The surface our antibody covers is a patch of helices flanked by loops, mixing acidic side chains with prolines and other nonpolar groups. It belongs to conserved oligomeric Golgi complex subunit 7, from Mesangiospermae. Nothing here comes from an experiment: the structures and every change in binding are computed.

Here is the target: SQVAEGATALFMEQLRGIHYITDRGAQQLAADIEYLNNVLSALSMPIPPFLSTFHACISTPRDQVRDLIKSDGGAQLDLPTAHLVSKIRRISLE

And here is the starting antibody Fv: VH: QVQLQESGPGLVKPSQTLSLTCSFSGFSLSTSAMAVGWIRQPSGKGLEWLAHISYRDFKDYNPSLKSRLTISKDTSKNQVSLKITSVTAADTAVYFCARSYYLNHNPIDWGQGTLVTVSS VL: DIQMTQSTSSLSASVGDRVTITCRASQDISNQLSWYQQKPGKAVKLLIYYASSLKSGVPSRFSGSGSGTDYTLTISSLQQEDFATYFCLQYYQLPLTFGQGTKLEIK

Backbone model:
């Protein structure tokens, strides 16, 4: 599980480096995060809050992301991560 | 606003299959990374998580009950269903459905619950 | 499975009192703990998530604290509407597991 923790940390670092993603790319990335979650679950490891928030924001339709972040759903989100994803997807929160 | 409402048979005989439906509004299991799960509470006792189903149709079950549980969804109707086979008096409880984010699992919004009694 | 223990099954208190309810996990759950309020015949209400984060719309007299295995819900000045049963939940790993509940009663 040290390998799984290290791989997860490297993956999160790569996500932090994304500057732009298309809607199709967002769908693929959501699937990649879900695959990682399946691996972590098989190892009885929890998913980090950064990844669960990243996934929620990347998997949400473009026209619903602002409401997600500003509604009571935002109460469960890591807001710095949510703002990062909105920028990567070029979604205005204003 | 998010709303969930449980419906069930009220009374079920031992050895039969209990079927429950959760109808919800204010979110969609086809377009949002959400999950809907079931939790029950026998009278005067603690809460017990049963199962959940995600927007991508991934399912998780409480291992202690897994062989008796089936969860499914109908996204066009905004409904999630739970079946419990071979019921006994131990399955008498108030049954709640609840919404969470898929990868978070924390129940955010709950229904009011529906009582199911297993009795001859 | 992670066992959640609320050592106090009931508490008596008066309006205006400061009330503390505790919850202990059988292992470190990395603050992935929620507190809920339950009243008979009503939908269960989420108060606190991630150990200390207040859900939108919940009065500020509610607060959560703790880490690792030990967590606390505090009501700073008890109101009439706060008499209810309070449960903790861990969502660190499946199966989700709940504390037994602490019933808060009028003294």
């Amino acid at each position: 599980s040290q390998v799984a923790e290290g791989a997860t940390a490297l993956f999160m670092e790569q996500l932090r480096g994304i500057h732009y993603i298309t809607d199709r790319g967002a769908q693929q990335l959501a699937a990649d995060i879900e695959y990682l979650n399946n691996v972590l679950s098989a190892l009885s490891m929890p998913i980090p809050p950064f990844l669960s928030t990243f996934h929620a924001c990347i998997s949400t339709p473009r026209d619903q992301v602002r409401d997600l972040i500003k509604s009571d759903g935002g109460a469960q989100l890591d807001l710095p991560t949510a703002h990062l994803v909105s920028k990567i997807r070029r979604i205005s929160l204003e | 606003q998010v709303q969930l409402q449980e419906s069930g048979p009220g009374l079920v005989k031992p050895s039969q299959t209990l079927s429950l439906t959760c109808s919800f509004s204010g979110f969609s299991l086809s377009t949002s990374a959400m999950a809907v799960g079931w939790i029950r509470q026998p009278s005067g006792k603690g809460l017990e998580w049963l199962a959940h189903i995600s927007y991508r149709d991934f399912k998780d079950y409480n291992p202690s009950l897994k062989s008796r549980l089936t969860i499914s969804k109908d996204t066009s109707k905004n409904q999630v269903s739970l079946k419990i086979t071979s019921v006994t008096a131990a399955d008498t409880a108030v049954y709640f459905c609840a919404r969470s984010y898929y990868l978070n699992h924390n129940p955010i919004d709950w229904g009011q619950g529906t009582l199911v009694t297993v009795s001859s | 499975d992670i066992q959640m223990t609320q050592s106090t099954s009931s508490l008596s208190a008066s309006v205006g009192d400061r009330v503390t309810i505790t919850c202990r996990a059988s292992q470190d759950i990395s603050n992935q703990l929620s507190w809920y309020q339950q009243k008979p015949g009503k939908a269960v209400k989420l108060l606190i998530y991630y150990a200390s984060s207040l859900k939108s719309g919940v009065p500020s007299r509610f607060s959560g604290s703790g880490s690792g295995t030990d967590y606390t819900l505090t009501i700073s000045s008890l109101q009439q509407e706060d008499f209810a049963t309070y449960f903790c939940l861990q969502y660190y790993q499946l199966p989700l597991t709940f504390g037994q509940g602490t019933k808060l009663e009028i003294k």

Binder positions carry H: or L: for the heavy or light chain, numbered sequentially along each; target residues have no prefix. Each design is built from the best so far, the incumbent, and compared with it.

We begin with Y to N at position H:101 and Y to F at position L:49. Predicted affinity decreases. In the incumbent, H:Y101 in CDR-H3 lies against L68, G73 and Q76, while the framework residue L:Y49 hydrogen-bonds to the A75 backbone. The variant cannot be placed reliably, and either the missing ring or the missing hydroxyl could be responsible.

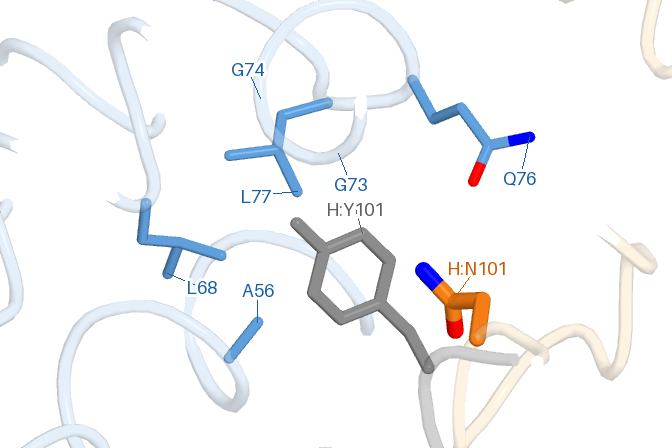
Y to N at H:101 near L68, G73 and Q76, with the old side chain gray, the new one orange and target residues blue. Here and below, any dashes link polar atoms that lie close in one sampled model; the text goes by what most predictions agree on, which may be fewer bonds.

Next comes N to K at position H:106, and predicted affinity falls. This CDR-H3 asparagine only grazes Q76. Lysine's length or charge may be unwelcome, though there is no dependable structure to check.

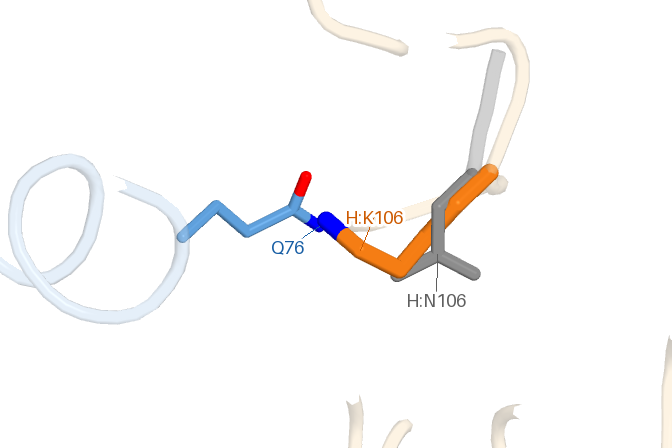
N to K at H:106 beside Q76, with the variant laid onto the incumbent's pose.

Now take L to M at position H:103 with Q to L at position L:93. Predicted affinity increases, making this the incumbent. The flexible methionine keeps leucine's contacts with N37, S52 and H55 and also reaches I33, E34 and I47. In CDR-L3, where glutamine merely brushes S44, leucine settles against S44, M45 and P46, a largely nonpolar stretch. Either gain might outweigh H:Y101 losing touch with Q76.

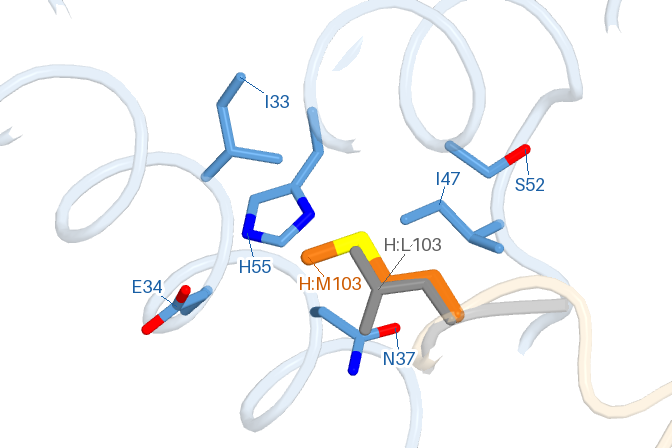
L to M at H:103 among I33, E34, N37, I47, S52 and H55.

With F to S at position H:58 and Y to D at position L:92, predicted affinity decreases sharply. The rings being replaced rest on E34 and P46, respectively. No trustworthy arrangement emerges, but small polar side chains would plausibly cover less of that surface.

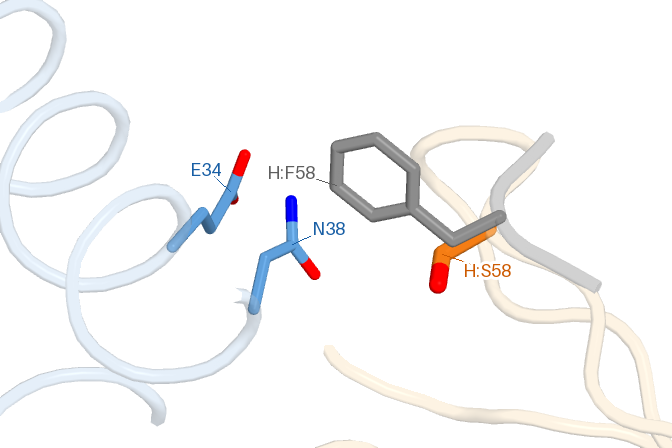
F to S at H:58 near E34 and N38, with the variant overlaid on the incumbent's pose.

What about M to F at position H:103 and N to H at position H:106? Predicted affinity goes down, and the binder's placement becomes uncertain. A rigid ring may not fit where methionine lies against the helices, or histidine may disrupt the hydrogen bond that H:N106 now makes to Q76.

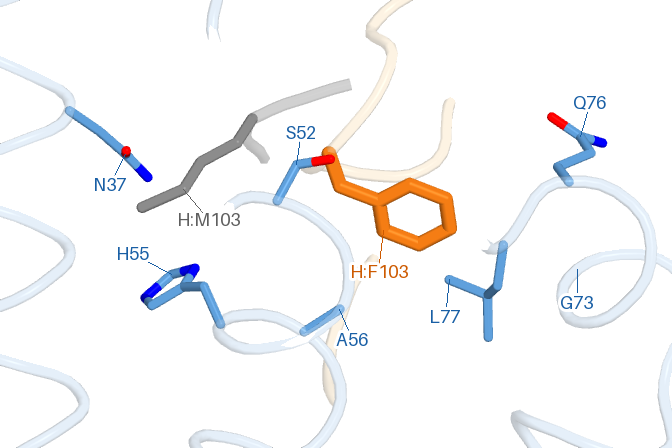
M to F at H:103 near N37, S52 and H55.

Pairing M to L at position H:103 with Y to P at position L:92 brings a large increase in predicted affinity, and both edits carry forward. The restored leucine contacts E34, N37, I47 and H55. Proline keeps tyrosine's contact with P46 and adds I47. Nearby, L:Q32 gains a hydrogen bond to the I47 backbone, and both it and L:Y50 meet P49, although H:Y102 loses a hydrogen bond to N37. The compact proline may let the light chain sit closer, but it is not tested alone.

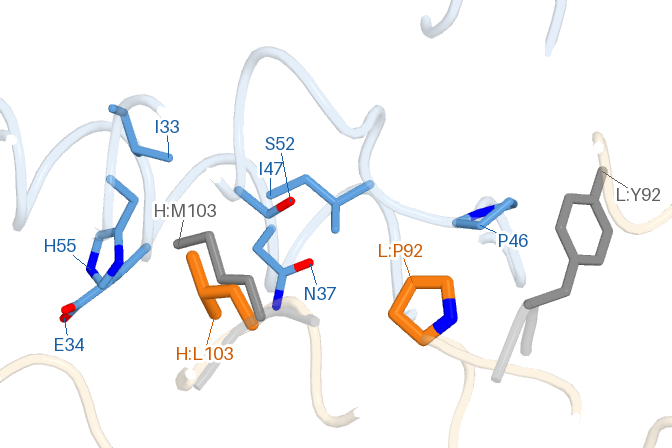
M to L at H:103 and Y to P at L:92, with E34, N37, P46, I47 and H55.

The next design has Y to R at position H:101 and N to T at position H:106. Predicted affinity drops steeply. Arginine retains a hydrogen bond to the G73 backbone, but not tyrosine's bond to G74 or its packing against L68, G73 and L77. Threonine gives up the hydrogen bond to Q76. A charged group is probably a poor substitute for a ring beside those leucines.

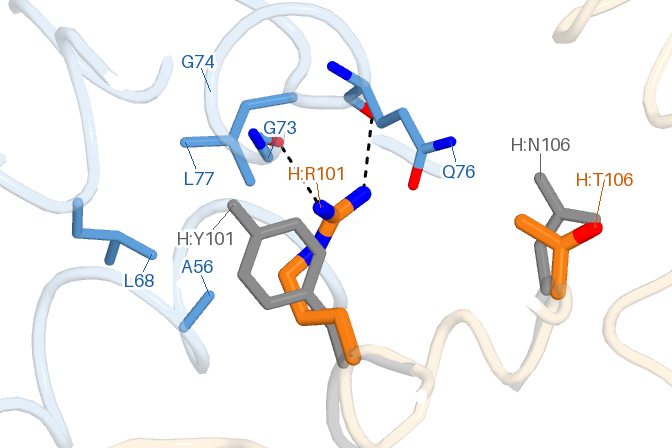
Y to R at H:101 and N to T at H:106, near L68, G73, Q76 and L77.

R to K at position H:56, together with L to N at position H:103, also decreases predicted affinity greatly. The incumbent's arginine forms a salt bridge with E34, and its leucine packs close by. The new geometry is unresolved; lysine keeps the charge but lacks arginine's broad tip, and asparagine puts a polar amide where leucine meets I47.

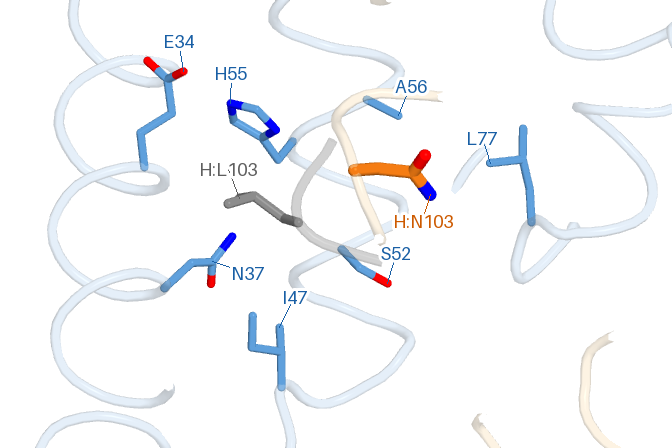
L to N at H:103 near E34, N37, I47 and H55.

For Y to N at position L:50 and L to W at position L:93, the decrease in predicted affinity is large. Asparagine abandons P49 and only skims Q76. Tryptophan, despite its size, holds P46 but loses S44 and M45. The bond from L:Q32 to I47 disappears too, suggesting a looser fit along this loop.

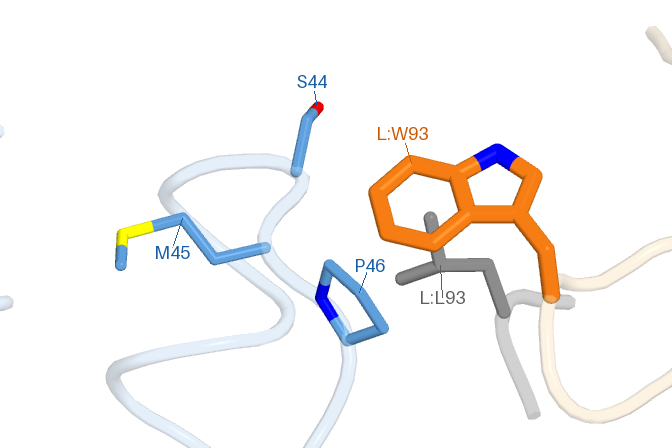
L to W at L:93 beside S44, M45 and P46.

At the same sites, we try Y to L at position L:50 and L to T at position L:93. Again predicted affinity falls a long way. Leucine still meets P49, whereas threonine scarcely reaches P46 and leaves S44 and M45. That hints at lost nonpolar coverage, though heavy-chain contacts shift as well.

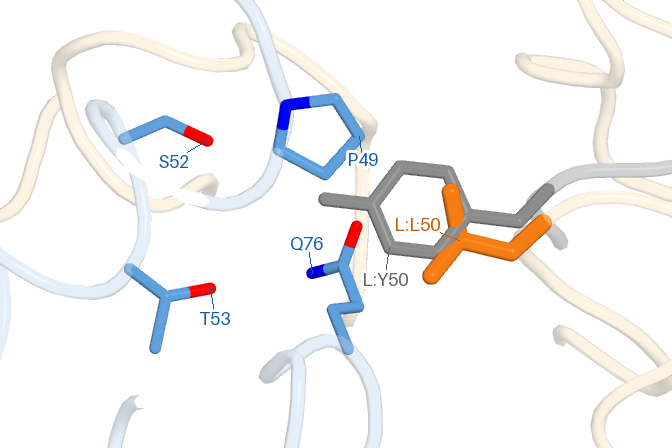
Y to L at L:50 near P49, S52, T53 and Q76.

Consider H to R at position H:105 with P to Y at position L:92. Predicted affinity decreases. Arginine makes hydrogen bonds to N37 and S41, where histidine has no lasting contact. But the returning tyrosine loses I47, and L:Q32 lets go of I47 and P49. This fits the idea that proline helps seat the light chain, although arginine may have its own cost.

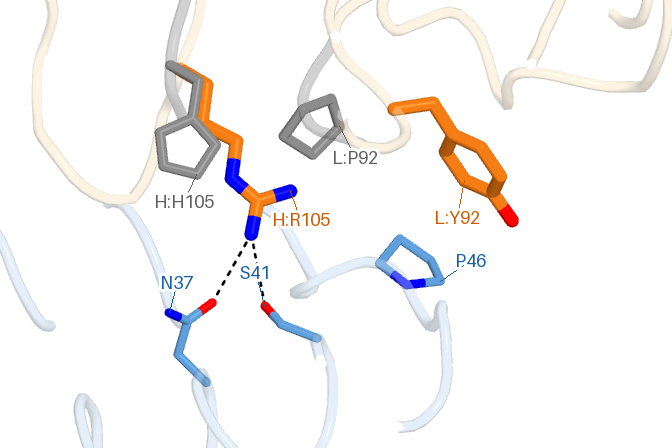
P to Y at L:92 and H to R at H:105 near N37, S41 and P46, with the old binder laid onto the new pose.

Then come Y to L at position H:102 and Y to H at position L:49, and predicted affinity declines steeply. Leucine actually packs more closely on E34 and H55. Histidine keeps the backbone bond to A75 but stops packing against it. Elsewhere, H:Y55 loses the target's H55 and H:T31 loses P61, so the cost may lie partly beyond the edited sites.

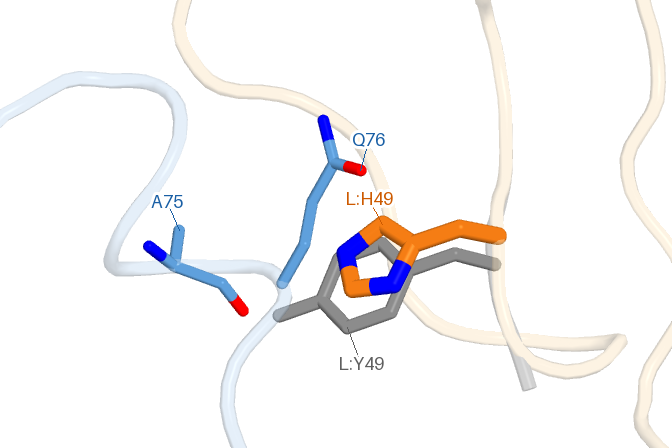
Y to H at L:49 beside A75 and Q76.

A single edit, Y to G at position L:91, increases predicted affinity and gives us a new incumbent. Neither residue touches the target consistently. Instead, H:R99 gains a salt bridge to D72, H:Y101 meets Q76, and the H:P107 backbone hydrogen-bonds to Q76. In exchange, H:Y101 loses G73 and L:Y49 loses its bond to A75. Removing the ring probably gives CDR-H3 room to resettle.

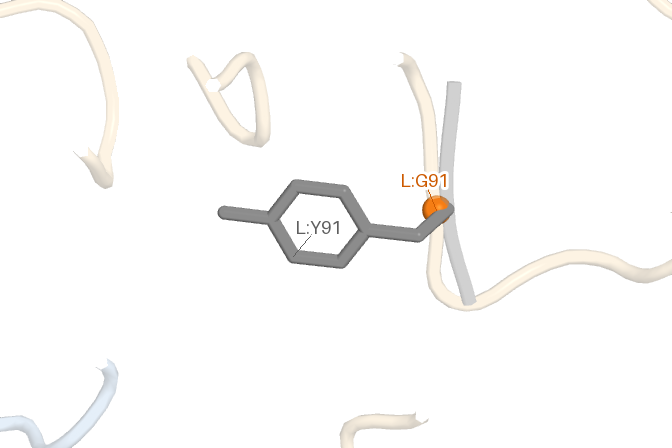
Y to G at L:91, with no target residue close enough to draw.

With Y to K at position L:49, predicted affinity goes down. Lysine preserves the contacts with G74, A75 and Q76, and even adds a hydrogen bond to the L77 backbone. Yet the H:R99 salt bridge and the H:P107 hydrogen bond vanish, so tyrosine may support its neighbours' arrangement.

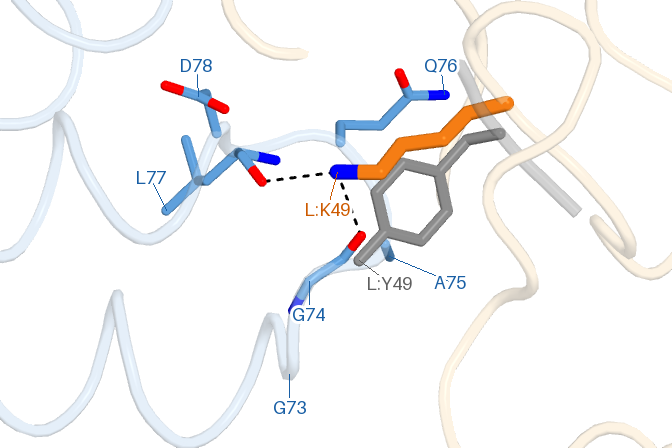
Y to K at L:49 near G74, A75, Q76 and L77.

Combining Y to F at position H:55 with Y to K at position L:50 decreases predicted affinity sharply. In the incumbent, H:Y55 hydrogen-bonds to E34, while L:Y50 spans P49, Q76, L77 and D78 and bonds to the Q76 backbone. The variant has no convincing placement; losing the hydroxyl or the broad ring could explain that.

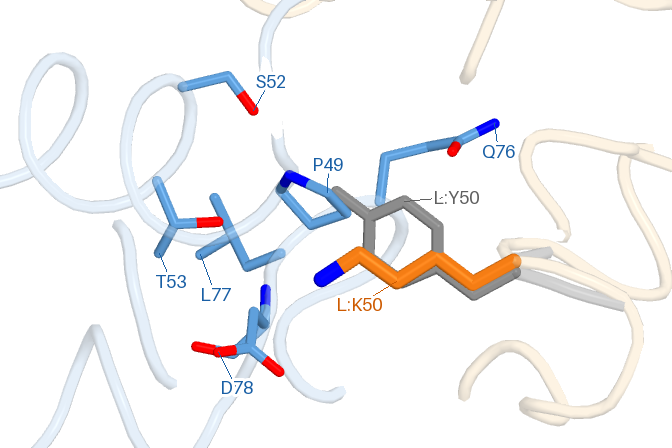
Y to K at L:50 near P49, Q76, L77 and D78, with the variant superimposed on the incumbent's pose.

Now we make F to L at position H:58 and N to L at position H:104. Predicted affinity falls markedly. Position H:58 still only brushes E34, and H:L104 firms up a faint contact with S52. However, H:R99 loses D72, H:Y101 loses Q76 and H:L103 loses I47, suggesting that CDR-H3 is displaced.

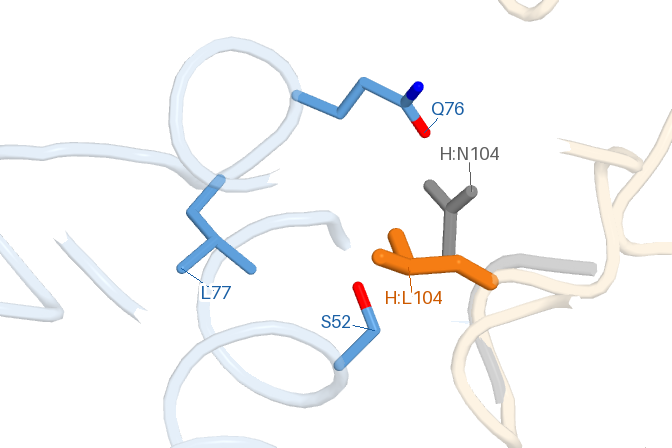
N to L at H:104 near S52, Q76 and L77.

The best design overall therefore carries three neighbouring CDR-L3 edits: Y to G at position L:91, Y to P at position L:92 and Q to L at position L:93. Its predicted affinity is far above the start's, and its interface is modelled with confidence.

Here is its sequence: VH: QVQLQESGPGLVKPSQTLSLTCSFSGFSLSTSAMAVGWIRQPSGKGLEWLAHISYRDFKDYNPSLKSRLTISKDTSKNQVSLKITSVTAADTAVYFCARSYYLNHNPIDWGQGTLVTVSS VL: DIQMTQSTSSLSASVGDRVTITCRASQDISNQLSWYQQKPGKAVKLLIYYASSLKSGVPSRFSGSGSGTDYTLTISSLQQEDFATYFCLQGPLLPLTFGQGTKLEIK

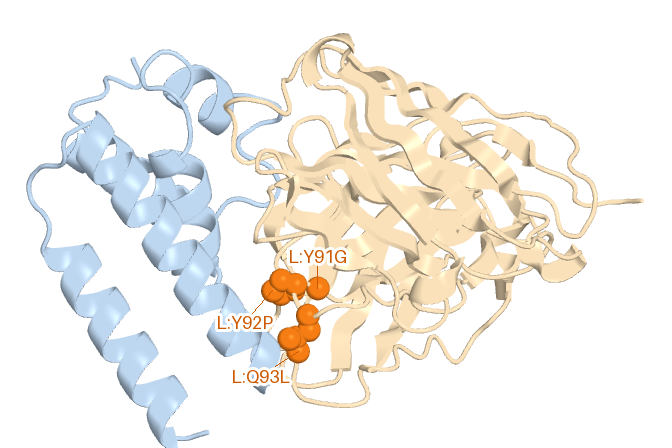
The final complex, with the target pale blue, the binder pale orange and the side chains that differ from the start as orange spheres.

So what does this target want? The predictions favor a compact CDR-L3, with glycine at L:91, proline at L:92 against P46 and I47, and leucine at L:93 across S44 to P46. On the helices, they favor leucine or methionine at H:103, with H:Y55 and H:R56 offering E34 a hydroxyl and a positive charge. Around the loop from D72 to D78, they favor tyrosines at H:101, L:49 and L:50, with H:R99 paired to D72.

They argue against trading those rings for charged or small polar groups, and against bulky aromatics at L:91 to L:93, although much of that evidence comes from paired edits. And they suggest judging any new contact by what it costs the rest of the interface.